# Reading the interface of a minibinder against a DUF4327 protein

The target is a DUF4327 domain-containing protein from Cyanophyceae: MSPTLSTPIVHYAINMIRDEARHLVDTGCIARQQPLYVLCQYIPAREWEVVEQELEDNGYLLRDRVSDLLGREDWSND

The starting design is a 73-residue minibinder: SNSAASDAAIKKAYIAFIEAVENGEFLEKYAEKLSDEEIIEAFVRRFAKDFSPEDVELLRRLLRRYLRRYRRR

In silico complex, binder last:
């Protein structure tokens, strides 16, 4: 049994990404109206692929707004 | 070596690429004419000439992933 040659485990759960984005907004590093791809600036480039995949798995696009991630139930998409 | 500065440079190039595509000013015309690999190579040669081979490879992966998603829109 050798499934250990691949690294399928996502270390960036959506809740962790949301919490980091909220912190960045609270500290003024990013704004709610900015697109999600600005998060790349605050995540090591080698880890960004994992974050991007987790966002995609949860129905987010890189051009969606930070506000969509933080307050999804409070906003209509479009 | 200065891996923190290298990481920032990779991310800056990647974001610049995304912004150029999303704004429709540069890559929409070329995306219809060129393959993803041709676009990536042109960008890397122009904007990542000072990057190490490892940094170039990471940038290529990020660009390739983004372009695949872009073309499915």
């Amino acid at each position: 049994m050798s499934p250990t040659l691949s690294t399928p485990i996502v270390h960036y759960a959506i809740n962790m990404i949301r919490d980091e984005a909220r912190h960045l907004v609270d500290t003024g590093c990013i704004a709610r109206q900015q697109p999600l791809y600005v998060l790349c600036q605050y995540i090591p480039a080698r880890e960004w692929e994992v974050v991007e995949q987790e966002l995609e798995d949860n129905g987010y696009l890189l051009r969606d707004r930070v506000s969509d991630l933080l307050g999804r139930e409070d906003w209509s998409n479009d | 070596s200065n891996s923190a500065a290298s990481d920032a440079a990779i991310k800056k190039a990647y974001i610049a690429f995304i912004e150029a595509v999303e704004n429709g000013e540069f890559l929409e015309k070329y995306a219809e004419k060129l393959s993803d690999e041709e676009i990536i190579e042109a960008f890397v040669r122009r904007f990542a000439k000072d990057f190490s081979p490892e940094d170039v490879e990471l940038l290529r992966r990020l660009l390739r992933r983004y372009l695949r998603r872009y073309r499915r829109r």

The binder's first helix faces the target's helical residues from Tyr37 to Trp48. Its fourth helix faces an acidic stretch of the target (Glu49, Glu52, Glu56) and a loop running from Tyr60 to Arg63. Every structure and binding outcome here is computed, with nothing measured. Each mutation is made in the current lead, the best binder so far.

## 1. p.Arg69Asp

Binder Arg69, in helix 4, forms salt bridges with target Glu52 and Glu56. Does the p.Arg69Asp variant lose or gain affinity?

Prediction: Neither gain nor loss. Asp69 only grazes target Leu61, while binder Leu62 now meets target Glu49. The bridges appear dispensable, but the starting design remains the lead.

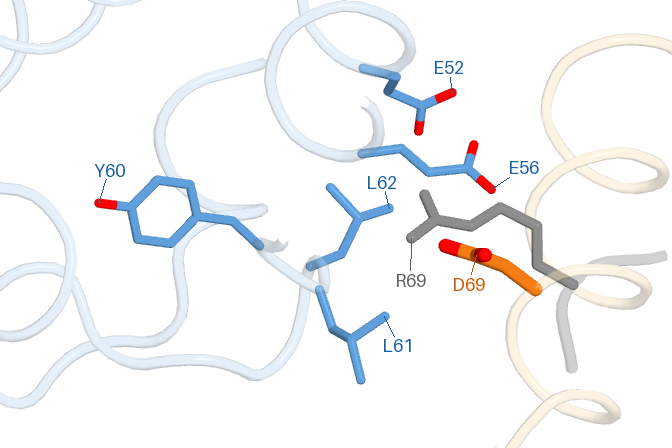
p.Arg69Asp, with the old side chain gray, the new one orange, and target Glu52, Glu56, Tyr60, Leu61 and Leu62 blue. In every panel, a dashed line is a polar contact in that particular model; only those that persist from model to model count as bonds in the text.

## 2. p.Ile15Ala

Binder Ile15, in helix 1, rests against target Tyr37, Cys40 and Gln41. How does p.Ile15Ala look for binding?

Prediction: Poor; binding deteriorates sharply. No reliable bound arrangement emerges. A lone methyl group probably covers too little of this patch.

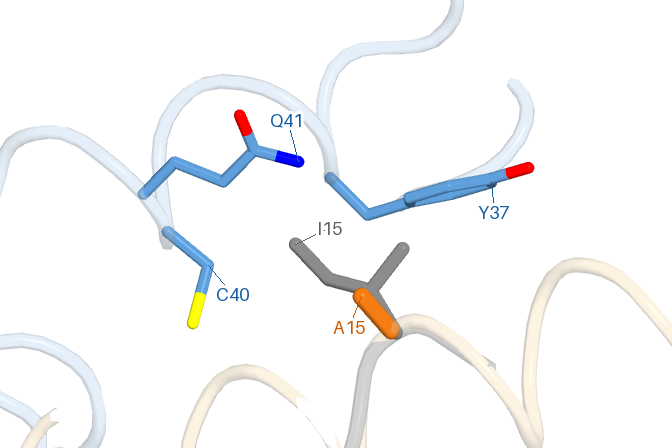
p.Ile15Ala with target Tyr37, Cys40 and Gln41.

## 3. p.Ile18Ala

Binder Ile18, one turn along, touches target Tyr37. Can p.Ile18Ala be regarded as beneficial for engaging the target?

Prediction: Yes, it is beneficial, and this variant becomes the lead. Ala18 still touches Tyr37, and binder Ile10 now reaches target Ala45. Less bulk may let the helix settle better.

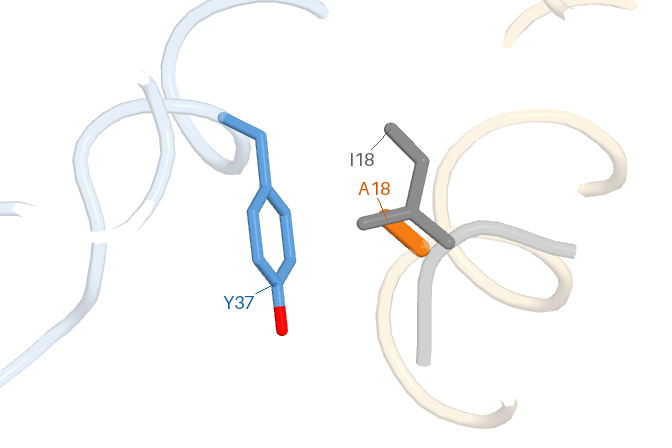
p.Ile18Ala beside target Tyr37.

## 4. p.Lys11Arg

Binder Lys11, in helix 1, lies against target Cys40, Gln41 and Ala45, hydrogen-bonding to the backbones of Gln41 and Ile43. Would p.Lys11Arg compromise the binder's hold?

Prediction: Yes, likely severely. Arg11 keeps the packing but bonds to the backbones of Cys40 and Gln41, missing Ile43. Binder Ile15 loses target Cys40, and binder Glu22 loses target Arg63. The broad guanidinium group may fit these carbonyls less well than lysine's compact amine.

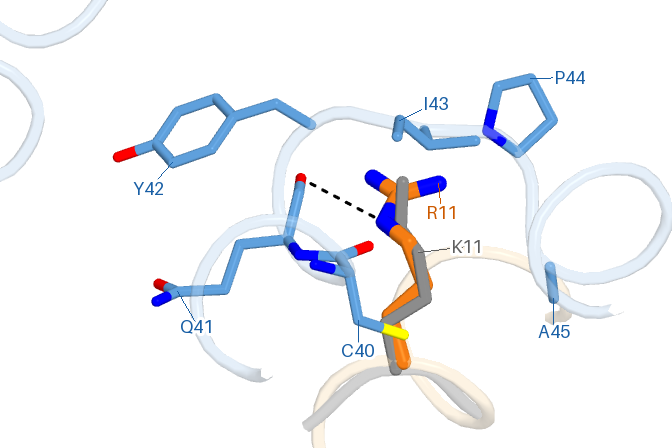
p.Lys11Arg with target Cys40 through Ala45.

## 5. p.Ala18Tyr

Binder Ala18 sits against target Tyr37. Is p.Ala18Tyr an upgrade?

Prediction: No, a downgrade. Tyr18 reaches target Tyr37 and Leu62, but binder Arg69 loses its bridge to target Glu52. The ring may nudge the binder out of position.

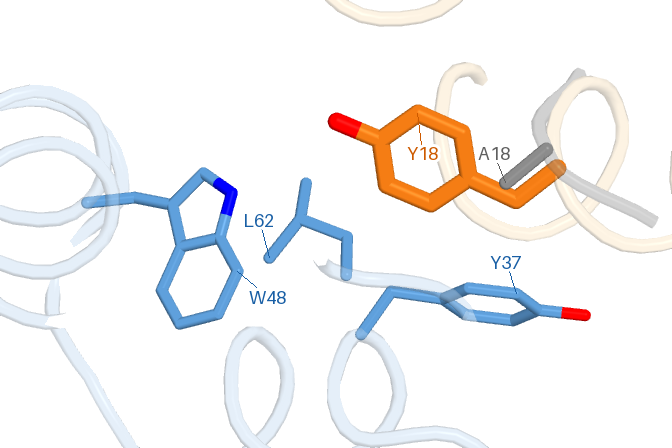
p.Ala18Tyr with target Tyr37, Trp48 and Leu62.

## 6. p.Ile15Val

Binder Ile15 covers target Tyr37, Cys40 and Gln41. Up, down or flat: binding after p.Ile15Val?

Prediction: Flat, so Ile15 stays. Val15 gives up Cys40 but holds Tyr37 and Gln41. A shorter branched side chain apparently suffices where alanine does not.

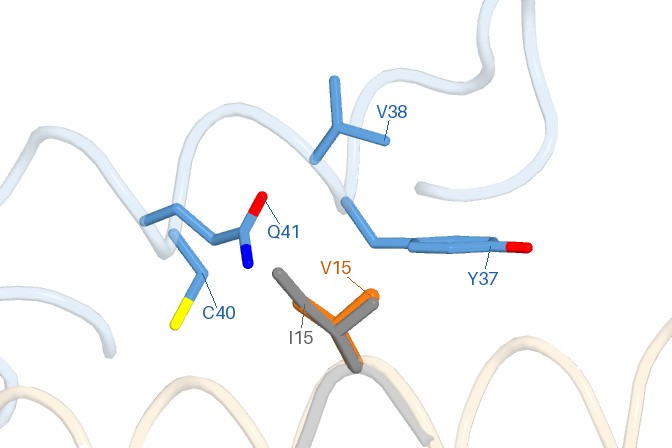
p.Ile15Val with target Tyr37, Val38, Cys40 and Gln41.

## 7. p.Asp7Ser

Binder Asp7, in helix 1, hydrogen-bonds to the backbone of target Ala45. Does p.Asp7Ser lose or gain affinity?

Prediction: It loses a great deal. The binder can no longer be placed with confidence. Ala45 begins a helix, where exposed backbone amides favor a carboxylate, and short, neutral serine is probably a poor substitute.

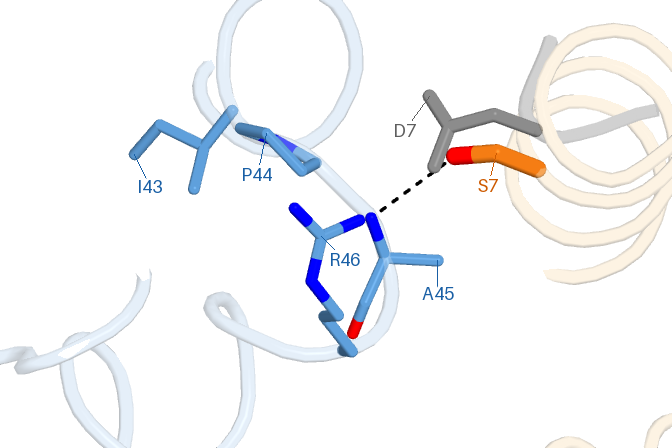
p.Asp7Ser with target Ile43, Pro44, Ala45 and Arg46.

## 8. p.Arg72Leu

Binder Arg72, at the end of helix 4, forms a salt bridge with target Glu56. How does p.Arg72Leu look for binding?

Prediction: Unremarkable, with binding about unchanged, and Arg72 stays. Leu72 finds no consistent partner, suggesting that this peripheral bridge contributes little.

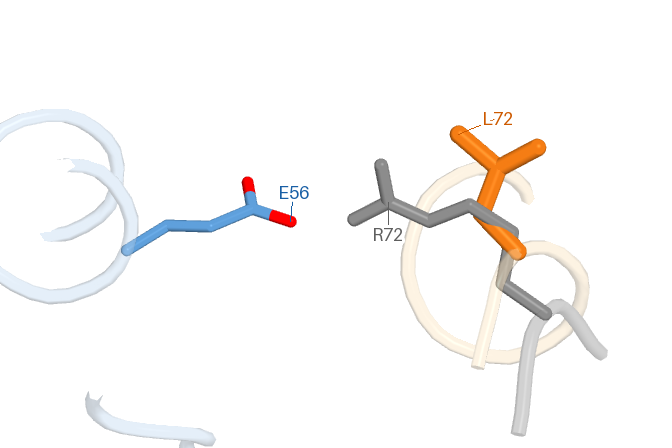
p.Arg72Leu beside target Glu56.

## 9. p.Arg69Trp

Binder Arg69 pairs with target Glu52 and Glu56 and bonds to the Glu52 backbone. Can p.Arg69Trp be regarded as beneficial?

Prediction: No, it is inconsequential and is not kept. Trp69 spreads over target Glu52, Leu55, Glu56 and Tyr60 through Leu62, bonding to the Tyr60 backbone. Target Glu52 gains a hydrogen bond from binder Tyr14 but loses its bridge to binder Arg65. Gains and losses may cancel.

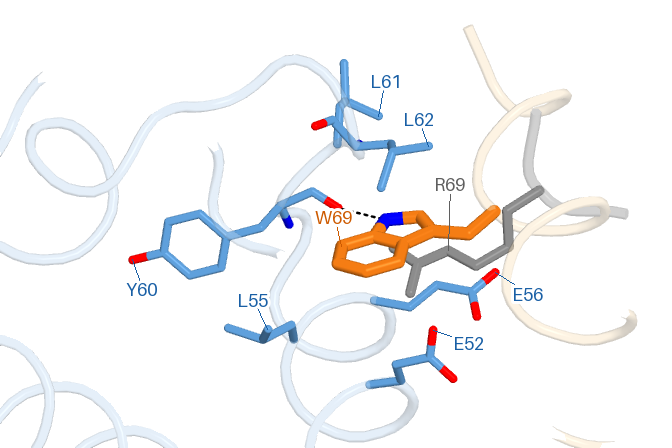
p.Arg69Trp with target Glu52, Leu55, Glu56 and Tyr60 through Leu62.

## 10. p.Ala18Lys

Binder Ala18 presents its methyl group to target Tyr37. Would p.Ala18Lys compromise the hold?

Prediction: Yes, probably badly. The modelled complex becomes too uncertain to assign contacts. A long, charged side chain seems ill suited to this snug spot beside an aromatic ring.

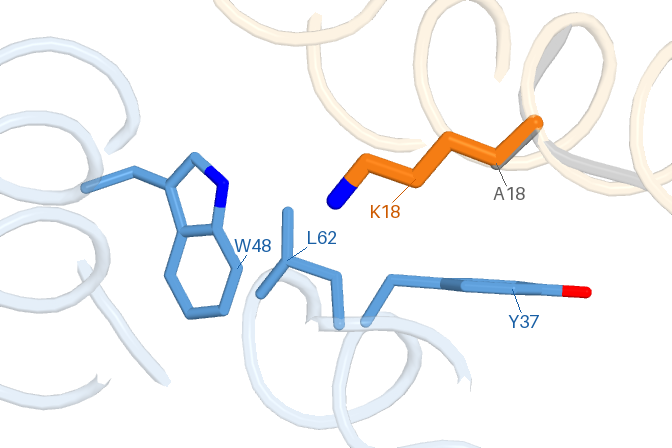
p.Ala18Lys laid onto the earlier design's pose, with target Tyr37, Trp48 and Leu62.

## 11. p.Arg65Tyr

Binder Arg65, in helix 4, bridges to target Glu49 and Glu52 and hydrogen-bonds to Gln53. Is p.Arg65Tyr an upgrade?

Prediction: No, a downgrade. Tyr65 touches target Glu52 and bonds to Glu56, while binder Arg69 also loses its Glu52 bridge. This part of the acidic stretch likely prefers a positive charge.

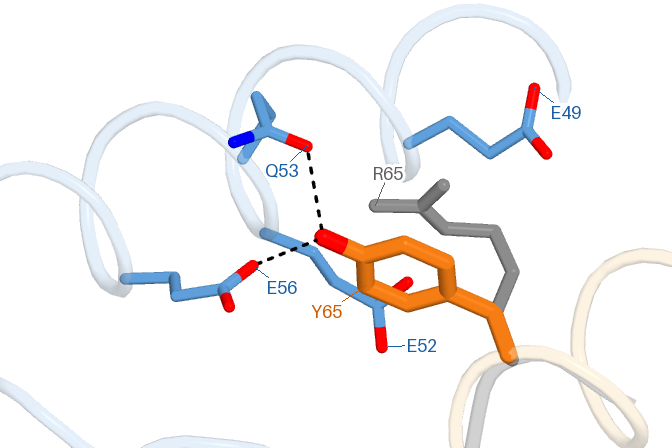
p.Arg65Tyr with target Glu49, Glu52, Gln53 and Glu56.

## 12. p.Asp7Gln

Binder Asp7 accepts a backbone hydrogen bond from target Ala45. Up, down or flat: binding after p.Asp7Gln?

Prediction: Far down, with no dependable placement of the binder. Since glutamine and serine can both hydrogen-bond, aspartate's charge, its geometry or both probably matter.

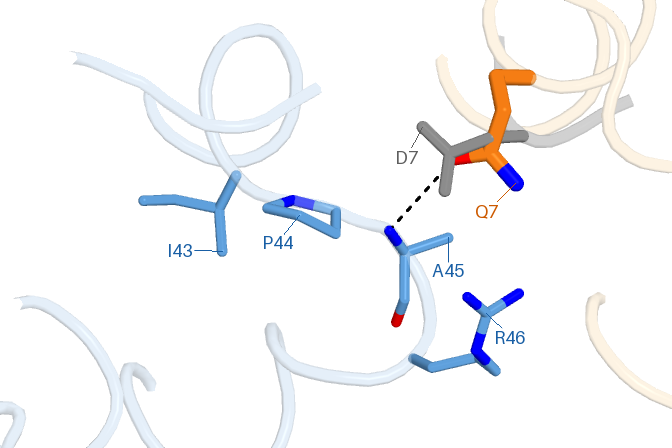
p.Asp7Gln with target Ile43 through Arg46.

## 13. p.Arg69Asp

In the current lead, which carries Ala18, binder Arg69 still pairs with target Glu52 and Glu56. Does p.Arg69Asp lose or gain affinity here?

Prediction: It gains affinity and becomes the lead. Asp69 nestles against target Leu61 and Leu62, with backbone hydrogen bonds involving target Leu62 and Arg63. Binder Tyr70 also bonds to Arg63, binder Tyr14 bonds to Glu52, and binder Arg65 bridges to Glu56, though some packing elsewhere is lost. Only Ala18 distinguishes this from variant 1, so it may allow a closer approach to the loop.

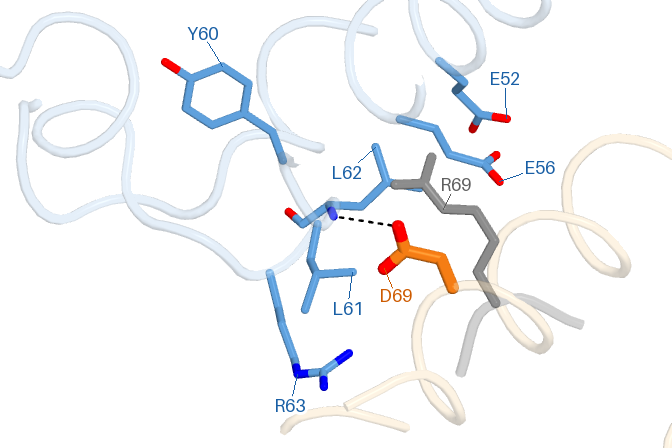
p.Arg69Asp with target Glu52, Glu56 and Tyr60 through Arg63.

## 14. p.Lys11Arg

With Asp69 in place, binder Lys11 still bonds to the backbones of target Gln41 and Ile43. How does p.Lys11Arg look now?

Prediction: Poor; binding deteriorates. Arg11 misses Ile43, and binder Ile15 again loses target Cys40. A new contact between binder Asp7 and target Pro44 apparently cannot compensate.

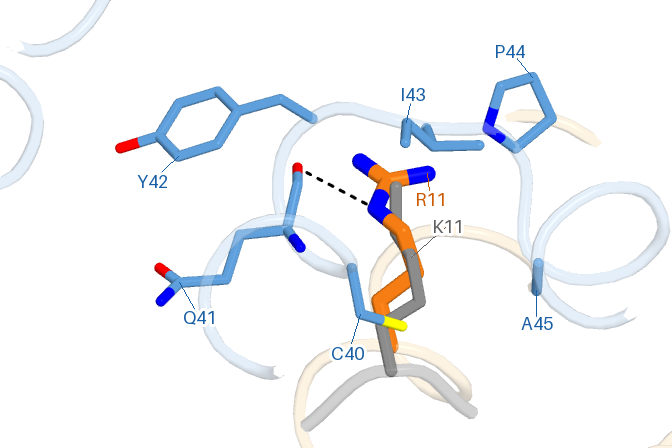
p.Lys11Arg beside target Cys40 through Ala45.

## 15. p.Ile15Val

In the Asp69 lead, binder Ile15 contacts target Tyr37, Cys40 and Gln41. Can p.Ile15Val be regarded as beneficial?

Prediction: No, it is inconsequential, and Ile15 stays. Val15 retains only Gln41. Binder Glu19 now touches Tyr37 and binder Arg72 leans on target Glu56, perhaps offsetting the loss.

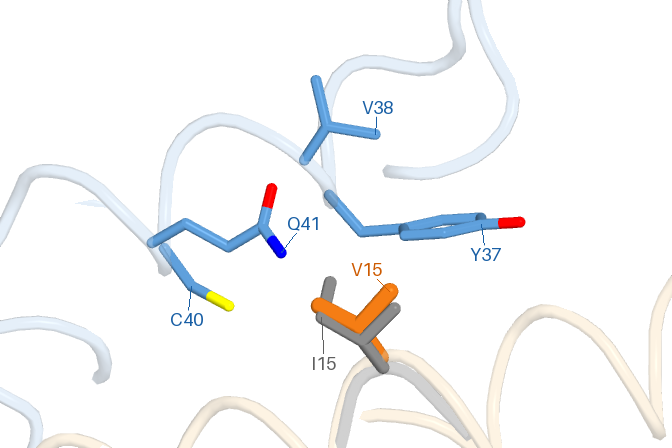
p.Ile15Val beside target Tyr37, Val38, Cys40 and Gln41.

## 16. p.Leu62Met

The binder's own Leu62, in helix 4, rests on target Glu49. Would p.Leu62Met compromise the hold?

Prediction: Unlikely; the hold probably tightens, and this variant becomes the lead. Met62 contacts target Ala45 instead, while binder Arg65 settles against Glu49 and releases target Glu56. Flexible, unbranched methionine may reach this nonpolar spot more easily.

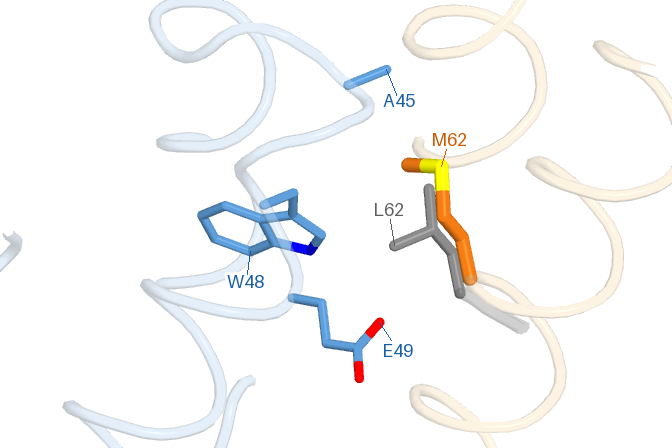
p.Leu62Met with target Ala45, Trp48 and Glu49.

## 17. p.Ile15Val

With Met62 added, binder Ile15 still meets target Tyr37, Cys40 and Gln41. Is p.Ile15Val an upgrade?

Prediction: No, more of a sidegrade, and it is not kept. Val15 touches only Gln41, and binder Glu22 loses its hydrogen bond to Tyr37. The contacts do not explain why this costs so little.

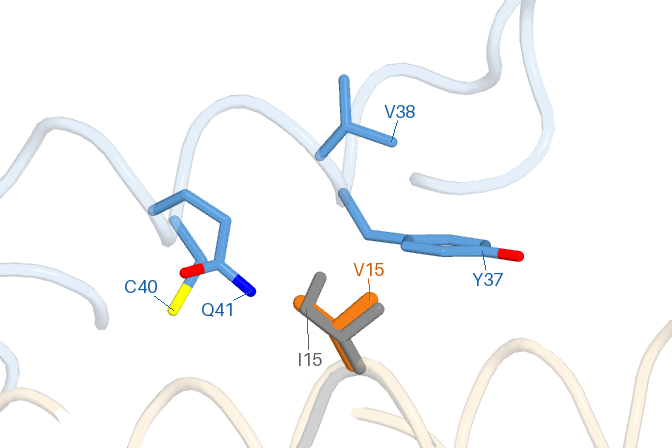
p.Ile15Val near target Tyr37, Val38, Cys40 and Gln41.

## 18. p.Glu22Leu

Binder Glu22, in helix 1, touches and hydrogen-bonds to target Tyr37. Up, down or flat: binding after p.Glu22Leu?

Prediction: Flat, so Glu22 stays. Leu22 lies against target Pro35, Tyr37 and Arg63, plausibly trading a hydrogen bond for packing of similar value.

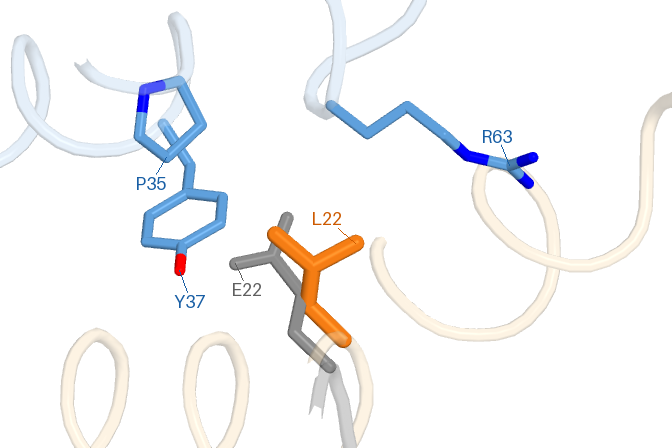
p.Glu22Leu with target Pro35, Tyr37 and Arg63.

## 19. p.Lys11Arg

In the Met62 lead, binder Lys11 bonds to the backbones of target Gln41 and Ile43. Does p.Lys11Arg lose or gain affinity?

Prediction: It loses affinity. Arg11 preserves the Gln41 bond and packing against target Cys40, Gln41 and Ala45. The Ile43 bond disappears in every background tried, making its loss the likeliest cause.

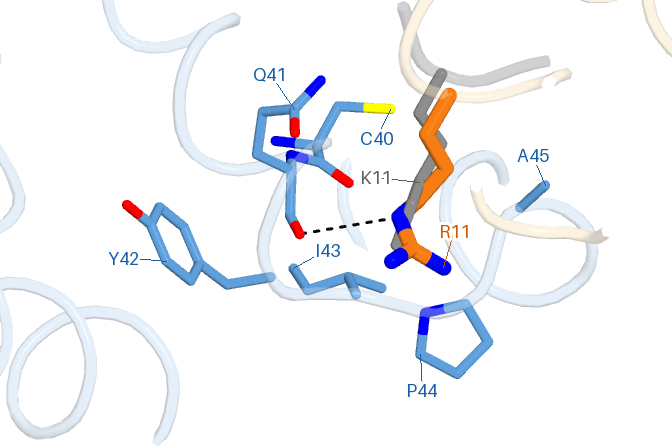
p.Lys11Arg near target Cys40 through Ala45.

## What this target wants from a binder

The best design combines p.Ile18Ala, p.Leu62Met and p.Arg69Asp. It has a confidently modelled interface and is predicted to bind far better than the start: SNSAASDAAIKKAYIAFAEAVENGEFLEKYAEKLSDEEIIEAFVRRFAKDFSPEDVELLRRMLRRYLRDYRRR

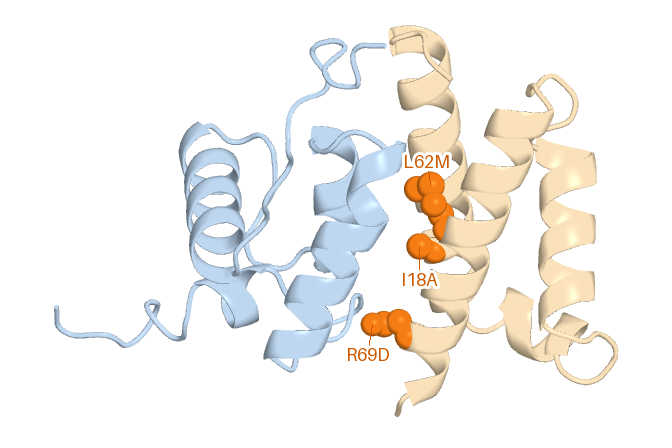
The final complex, with the target pale blue, the binder pale orange and the side chains that differ from the start as orange spheres.

On binder helix 1, the predictions favor Asp7 and Lys11 for bonding to the target backbone, isoleucine or valine at 15, and a small alanine at 18. They argue against serine or glutamine at 7, arginine at 11, alanine at 15, and bulky or positively charged residues at 18.

On binder helix 4, they favor flexible Met62 near target Ala45, positive arginine over tyrosine at 65 facing the glutamates, and Asp69 against the target loop, a gain seen only alongside Ala18. Binder Tyr14, Leu58, Arg61 and Tyr66 also line the interface, although no variant tests them. Leucine at 22 or 72 and tryptophan at 69 bring no predicted benefit, so matching the target's shape and backbone appears more useful than simply adding hydrophobic surface.